Scientist: The target is the acid stress protein IbaG from Betaproteobacteria: MTAEQLRSLIAAGLPCEHLDVSGDGRHWYATVVSPAFEGKRPVQRHQMVYATLGQRLHTDEVHALSMKTLTPAEWRAQAESARG

The starting antibody Fv, numbered sequentially along each chain, is: VH: QVQLVQSGAEVKKPGASVKVSCKASGYTFNLYELNWMRQAPGQGLEWMGWIDEETRSATYADKFQGRVTFTLDTSISTAYMELSRLRSDDTAVYYCARHPQYKLDSGLGYWGQGTLVTVSS VL: DVVMTQSPLSLPVTLGQPASISCRSSQSLLSDNGFIDLHWYLQKPGQSPQLLIYLVSKRKSGVPDRFSGSGSGTDFTLKISRVEAEDVGVYYCMQMGFPPDTFGQGTKLEIK

Predicted structure:
């Protein structure tokens, strides 16, 4: 699996305002910004992302996935603080 | 290996506040969700709420709303739970706990050792 | 609030024999994302709780395969195929899908 393939799976299953995926083929890092996370706690947001991966959750292809999972408002707030 | 190490036992009088610390170590990435529980002597576990370590947003169980505050000091990987206006029925062991950040699970896989808070006059 | 009801509350078991603990929720725990956030913990004497089973049936790494979880909807079960001395403690089921998060009352497992 490539980072582009993983990004495509997530984007296909979850509306994303911003989506960045990187990794070395076994350890993956994602920043996922979606309005669908509104009202969801972090563990639920992670589950929503994992749900886009289907059967690949159970393979060695996605061994570790570290995620930031933000609403668009949360992401804008973090971007403004970083400038600040 | 993730470890959560909590501050030591405390004895407080009614009306005081207590601040329990929970220091995370042994992991390479962010904490996502840190939960706080308590257990009164001889009783079961009670959930107090959680804090989103990315956004600093906290959710408190209704029972504790207005008396509890969760905070973070990310420079030392430490979370805090402060409970104010203590009363004798707040006597309990307080726990912090979190899930593994790399795996699909929502279970609390890592727990602190617990902090006994005794409230007595 | 989702009420989690465990039975039995006290469970004396002979070493090497099976044990079964029931957990019933006051509403279905199936969330709209298809997950059931029902977890089982063991609190050994003098220790903090430790996760055994997550998402109904998945064993946490390092948990012996004699532990298994099952269930759906409102009825969930933890089974131990052969009880060992190290299994002594209080078992809790917990739901995290429908805030506020709630625990069962606990089941104290003892060797008789």
């Amino acid at each position: 699996m490539t980072a582009e393939q993983l990004r495509s799976l997530i984007a296909a299953g979850l509306p994303c305002e911003h989506l960045d995926v990187s990794g070395d083929g076994r350890h993956w890092y994602a920043t996922v910004v979606s309005p669908a996370f509104e009202g969801k706690r972090p563990v639920q947001r992670h589950q929503m992302v994992y749900a886009t991966l289907g059967q690949r959750l159970h393979t060695d292809e996605v061994h570790a996935l570290s995620m930031k999972t933000l609403t668009p408002a949360e992401w804008r707030a973090q971007a403004e603080s970083a400038r600040g | 290996q993730v470890q959560l190490v909590q501050s030591g036992a405390e004895v407080k009088k009614p009306g005081a506040s207590v601040k329990v610390s929970c220091k995370a170590s042994g992991y390479t990435f962010n904490l996502y969700e840190l939960n706080w529980m308590r257990q009164a002597p001889g009783q079961g576990l009670e959930w107090m709420g959680w804090i989103d370590e990315e956004t600093r947003s906290a959710t408190y169980a209704d029972k504790f709303q207005g008396r509890v505050t969760f905070t973070l000091d990310t420079s030392i990987s430490t979370a805090y739970m402060e409970l104010s206006r203590l009363r004798s029925d707040d006597t309990a062991v307080y726990y912090c706990a979190r899930h593994p950040q790399y795996k699909l699970d929502s279970g609390l896989g890592y727990w602190g050792q617990g902090t006994l808070v005794t409230v007595s006059s | 609030d989702v009420v989690m009801t465990q039975s039995p509350l006290s469970l004396p078991v002979t070493l090497g024999q099976p044990a079964s603990i029931s957990c019933r929720s006051s509403q279905s725990l199936l969330s709209d994302n298809g997950f059931i956030d029902l977890h089982w913990y063991l609190q050994k004497p003098g220790q903090s709780p430790q996760l055994l089973i997550y998402l109904v049936s998945k064993r946490k790494s390092g948990v012996p395969d004699r532990f298994s979880g099952s269930g759906s909807g409102t009825d969930f079960t933890l089974k131990i195929s052969r009880v060992e001395a190290e299994d002594v403690g209080v078992y809790y089921c917990m739901q995290m899908g429908f805030p506020p998060d709630t625990f069962g009352q606990g089941t104290k497992l003892e060797i008789k």

Colleague: All structures and binding changes here are computational predictions, not observations.

Scientist: The first trial is heavy Phe29Val with light Phe35Pro. These rings rest on target Tyr29 and Gln47, respectively. What happens?

Colleague: Predicted affinity decreases. Proline still meets target Gln47, but valine has no stable partner, and light Asp37 loses its hydrogen bond to that glutamine. Either loss could contribute.

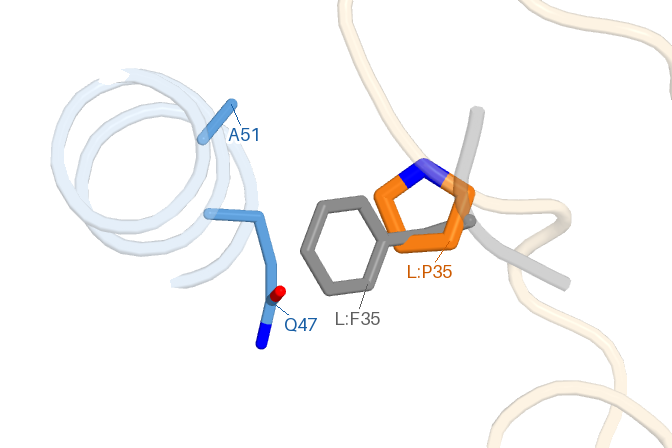
Light Phe35Pro near target Gln47 and Ala51, with the old side chain gray, the new orange and the target blue. Throughout, dashed lines are the polar contacts of just the one model drawn; the discussion ignores those that don't recur across predictions.

Scientist: And heavy Tyr32Gln/Asp105Phe with light Asp101Gln? Tyr32 touches target His46 and Met67, Asp105 has no steady partner, and Asp101 forms a salt bridge with target Arg41.

Colleague: It underperforms in silico. Phenylalanine reaches target Gln47 and Tyr50, but that apparently cannot offset losing the tyrosine contacts, the salt bridge and heavy Asn35's hydrogen bond to target Arg41.

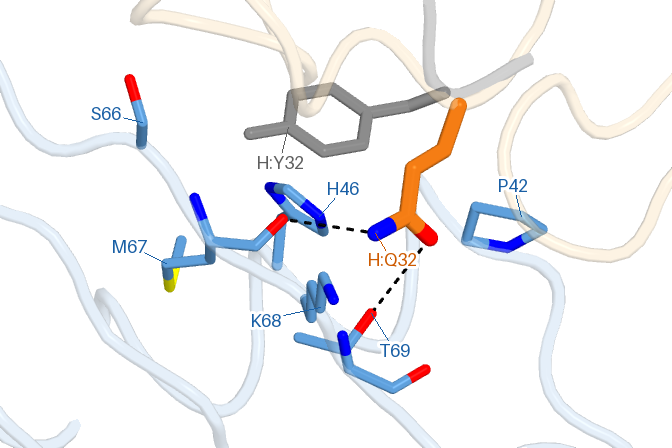
Heavy Tyr32Gln beside target His46 and Met67.

Scientist: What about heavy His99Thr with light Asn33Tyr? The histidine grazes target Val43, and the asparagine grazes target Gln44, Gln47 and Met48.

Colleague: A predicted gain makes this the parent sequence. Tyrosine lies against target Gln47 and Met48, light Met96 packs against target Arg41, and threonine makes no steady contact. The ring's broader surface may help, though neither substitution is tested alone.

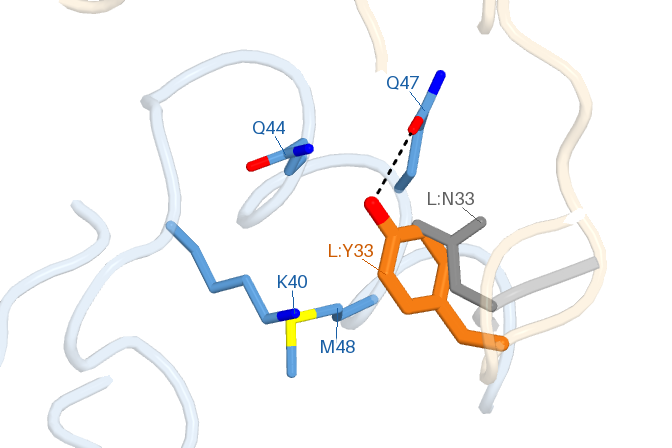
Light Asn33Tyr among target Gln44, Gln47 and Met48.

Scientist: How does light Tyr33Phe/Phe35Val fare? Both original rings contact target Gln47, and the tyrosine also meets target Met48.

Colleague: It is predicted to bind more weakly. Those contacts persist, phenylalanine adds target Lys40 and Gln44, and light Asp32 pairs with that lysine, so the contacts do not explain the loss.

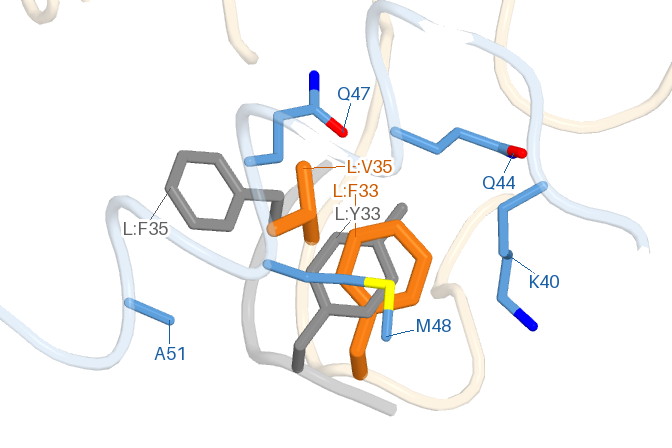
Light Tyr33Phe/Phe35Val near target Lys40, Gln47 and Met48.

Scientist: Light Tyr33Val/Phe35Thr/Asp37Gln replaces the same rings, plus the aspartate that hydrogen-bonds to target Gln47. What follows?

Colleague: A large predicted loss. Threonine still touches target Gln47, but valine retains only target Met48, and the hydrogen bond disappears. Smaller side chains probably cover this helix less well.

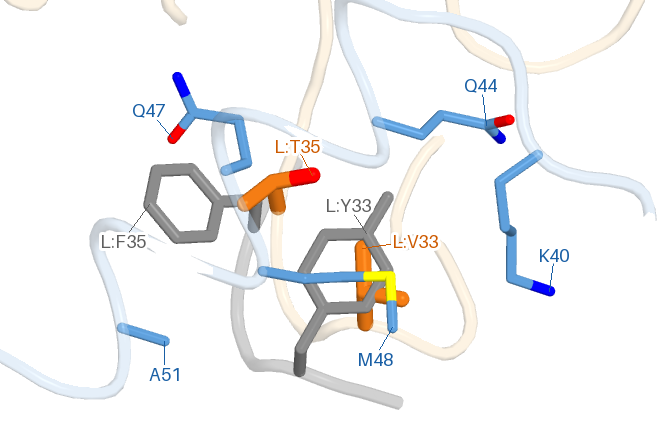
Light Tyr33Val/Phe35Thr beside target Gln47 and Met48.

Scientist: And heavy Trp50Glu/Lys103Tyr with light Phe35Lys? Trp50 covers target Arg41 and Pro42, Lys103 brushes target Tyr50 and His63, and Phe35 meets target Gln47.

Colleague: Predicted affinity decreases. Tyrosine finds target Ala64 and the new lysine target Ala51, but glutamate misses target Pro42. Light Asp37 and Met96 also lose their hydrogen bonds, suggesting disruption around target Gln47 and Arg41.

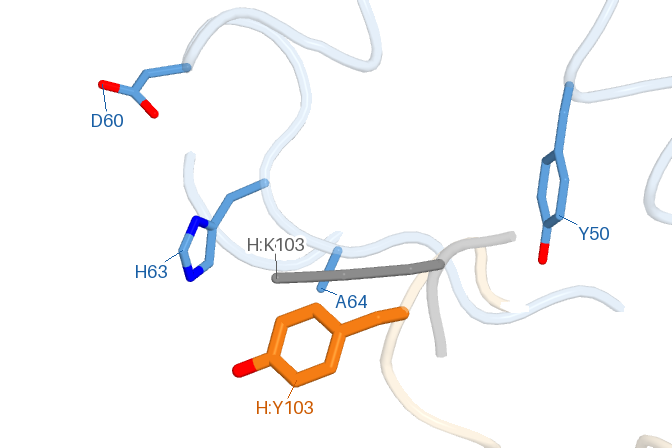
Heavy Lys103Tyr near target Tyr50, His63 and Ala64.

Scientist: What of heavy Leu31Asp/Thr55Asp with light Asp101Lys? The originals contact target Lys68, Glu74 and Arg41, respectively.

Colleague: It underperforms badly in silico, and no reliable binding arrangement emerges. Repulsion is plausible, since aspartate would face target Glu74 and lysine would face target Arg41.

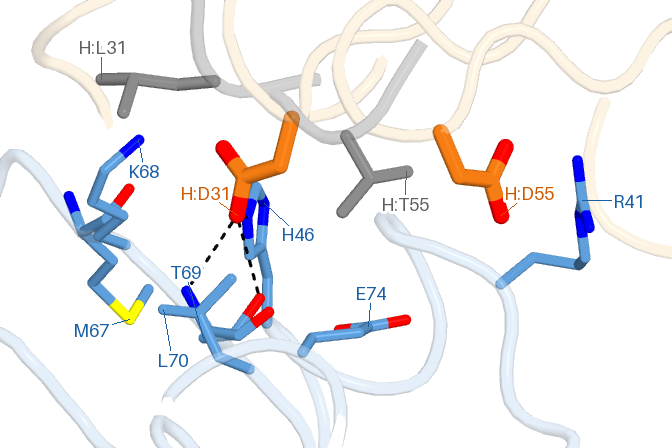
Heavy Leu31Asp/Thr55Asp with target Lys68 and Glu74.

Scientist: And heavy Glu33Ile with light Phe35Thr? Glu33 salt-bridges target Arg41, touches target Pro42 and Val43, and hydrogen-bonds to that valine's backbone. Phe35 rests on target Gln47.

Colleague: Predicted affinity decreases sharply, and the antibody cannot be placed with confidence. Isoleucine can supply neither polar interaction, a likely cost, though removing the ring may also matter.

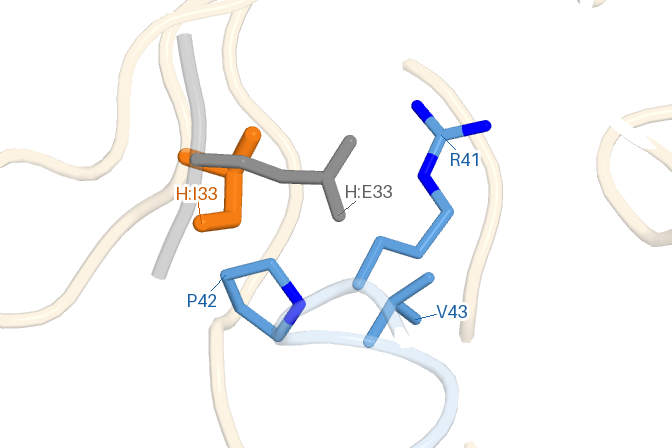
Heavy Glu33Ile laid onto the earlier design's pose, beside target Arg41, Pro42 and Val43.

Scientist: In heavy Tyr102Gly/Asp105Val, neither original residue has a steady target contact in the parent sequence. What is the result?

Colleague: It outperforms in silico, and both substitutions carry forward. Glycine only skims target Tyr50, and valine target Val43, but heavy Lys103 now lies against target Tyr50 and Leu57, hydrogen-bonding to the latter's backbone. The loop may settle more easily, letting a neighbor engage.

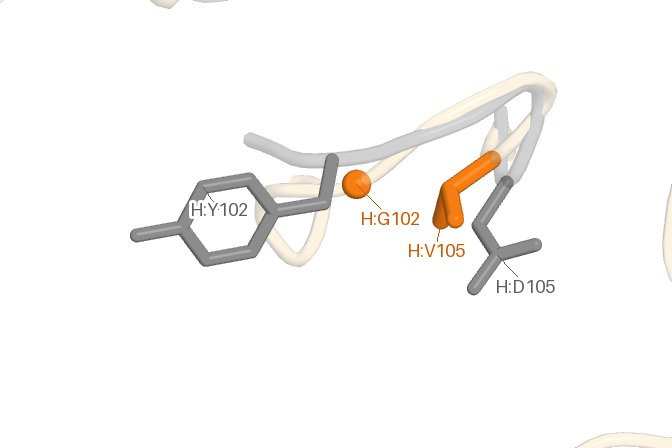
Heavy Tyr102Gly/Asp105Val, with no target residue close enough to draw.

Scientist: How about heavy Lys103His with light Phe35His? Lys103 touches target Tyr50, Leu57 and Val62, hydrogen-bonding to the backbones of the latter two. Phe35 meets target Gln47.

Colleague: It is predicted to bind far more weakly, despite new contacts elsewhere. Light His35 keeps target Gln47, but heavy His103 loses target Val62 and the backbone bonds, while heavy Leu104 leaves target Tyr50. Poorer packing there may be responsible.

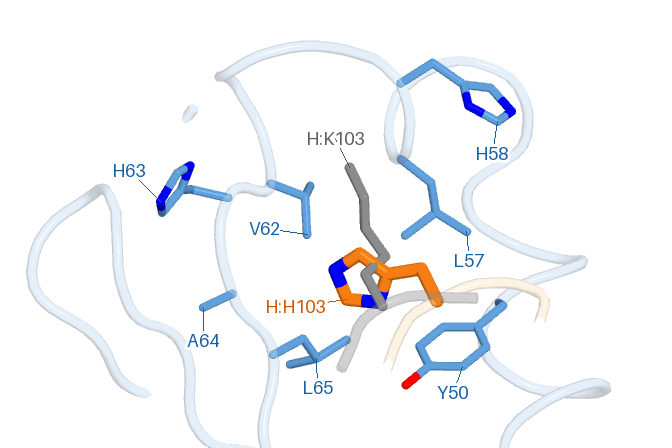
Heavy Lys103His near target Tyr50, Leu57 and Val62.

Scientist: Heavy Lys103Leu with light Tyr33His replaces that same lysine and the ring on target Gln47 and Met48. What happens?

Colleague: Predicted affinity is about level, so the parent sequence stays. Leucine keeps the lysine's packing without its hydrogen bonds, suggesting those are dispensable. Histidine retains only target Met48, while heavy Tyr32 gains a hydrogen bond to target His46.

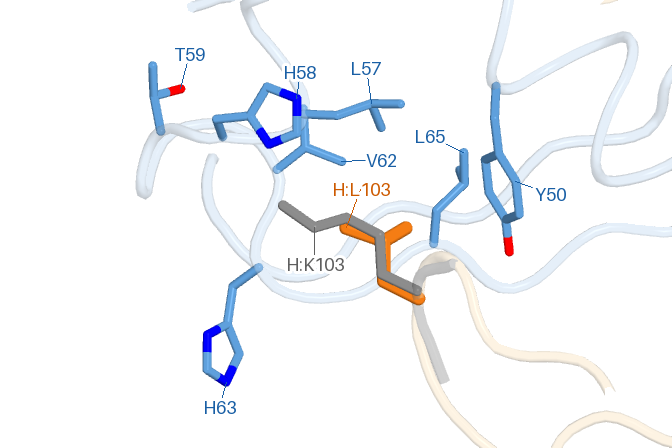
Heavy Lys103Leu beside target Tyr50, Leu57 and Val62.

Scientist: And heavy Lys103Arg/Ser106Gly with light Asp37Asn? Lys103 holds the same patch, Ser106 skims target Val43 and Gln47, and Asp37 hydrogen-bonds to that glutamine.

Colleague: It roughly ties in silico and is not kept. Arginine only brushes the target, but asparagine preserves the bond to target Gln47, and heavy Val105's backbone adds another, perhaps compensating.

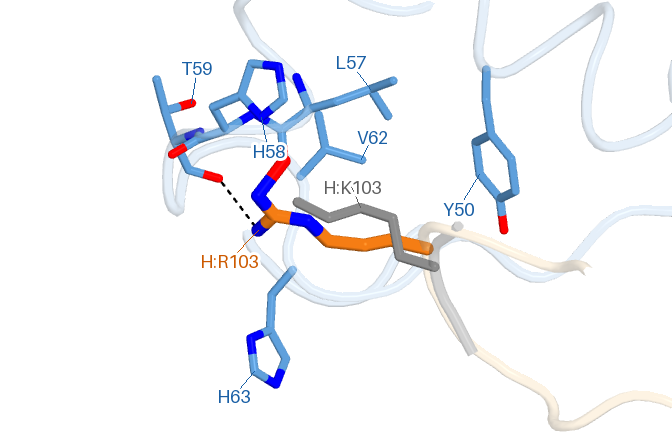
Heavy Lys103Arg near target Tyr50 and His63.

Scientist: What about heavy Tyr32Asn/Lys103Leu with light Pro99Thr? Tyr32 touches target His46, Lys103 holds its patch, and Pro99 has no stable partner.

Colleague: Predicted affinity increases, giving a new parent sequence. Leucine covers target Tyr50, Leu57 and Val62, and light Phe35 also reaches that tyrosine. Asparagine merely grazes target Pro42, and threonine has no steady contact. Improved packing is possible, but no single substitution can take the credit.

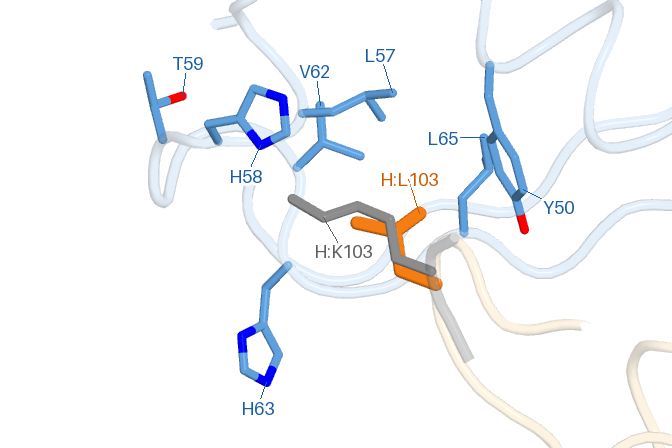
Heavy Lys103Leu among target Tyr50, Leu57 and Val62.

Scientist: Heavy Thr55Val/Leu103Lys changes that leucine back and replaces the threonine on target Glu74. How does it compare?

Colleague: Predicted binding hardly changes, and the parent sequence stands. Valine keeps the threonine's contact, lysine regains its backbone bonds, and light Phe35 leaves target Tyr50. Bonding and packing may balance.

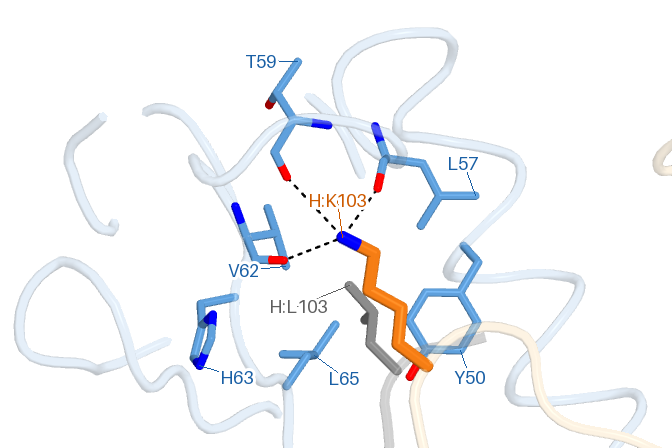
Heavy Leu103Lys near target Tyr50, Leu57 and Val62.

Scientist: And heavy Ser106His with light Asp101Trp? Serine lightly touches target Val43 and Gln47, while aspartate pairs with target Arg41.

Colleague: The predicted loss is large, with no dependable model of the complex. Tryptophan cannot form the salt bridge, and either bulkier residue could crowd the interface.

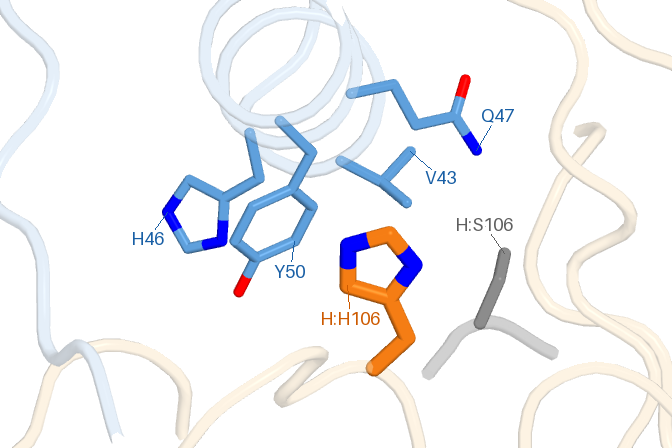
Heavy Ser106His beside target Val43 and Gln47.

Scientist: What of heavy Leu103Lys with light Asp37Asn? Leucine covers target Tyr50, Leu57 and Val62, and aspartate hydrogen-bonds to target Gln47.

Colleague: Predicted affinity is similar, so neither is adopted. Lysine keeps that packing and adds backbone bonds, while nearby contacts shift. Asparagine again holds target Gln47, suggesting that this bond needs no charge.

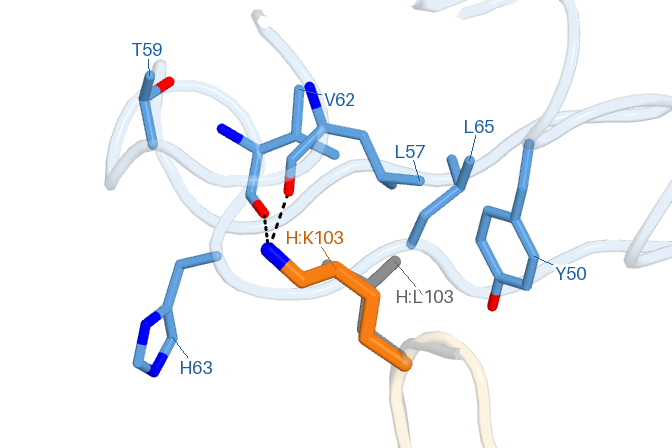
Heavy Leu103Lys with target Tyr50, Leu57 and Val62.

Scientist: Which design is best overall?

Colleague: The one carrying heavy Tyr32Asn/His99Thr/Tyr102Gly/Lys103Leu/Asp105Val and light Asn33Tyr/Pro99Thr. It is predicted to bind far more tightly than the start, with moderate confidence in its interface: VH: QVQLVQSGAEVKKPGASVKVSCKASGYTFNLNELNWMRQAPGQGLEWMGWIDEETRSATYADKFQGRVTFTLDTSISTAYMELSRLRSDDTAVYYCARTPQGLLVSGLGYWGQGTLVTVSS VL: DVVMTQSPLSLPVTLGQPASISCRSSQSLLSDYGFIDLHWYLQKPGQSPQLLIYLVSKRKSGVPDRFSGSGSGTDFTLKISRVEAEDVGVYYCMQMGFTPDTFGQGTKLEIK

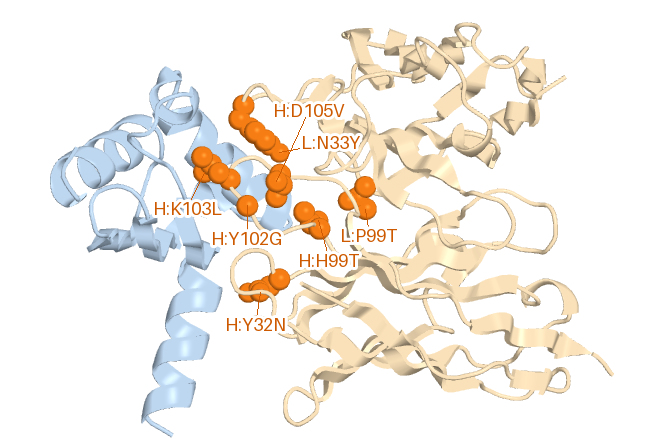
The final complex, with the target pale blue, the binder pale orange and side chains differing from the start as orange spheres.

Scientist: So what does this target want from a binder?

Colleague: The predictions favor surrounding target Arg41 with acidic heavy Glu33 and light Asp101, polar heavy Asn35 and aromatic heavy Trp50. Heavy Glu54 supplies another acid for target Lys68. Around target Gln47 and Met48, they favor light Tyr33 and Phe35, with aspartate or asparagine at light 37 for hydrogen bonding. The patch of target Tyr50, Leu57 and Val62 suits the aliphatic chain of leucine or lysine at heavy 103, alongside heavy Leu104, in a loop carrying Gly102 and Val105.

They disfavor removing the acids around target Arg41, placing like charges opposite each other, or replacing light Phe35. Because the substitutions come in groups, each of these preferences is an inference.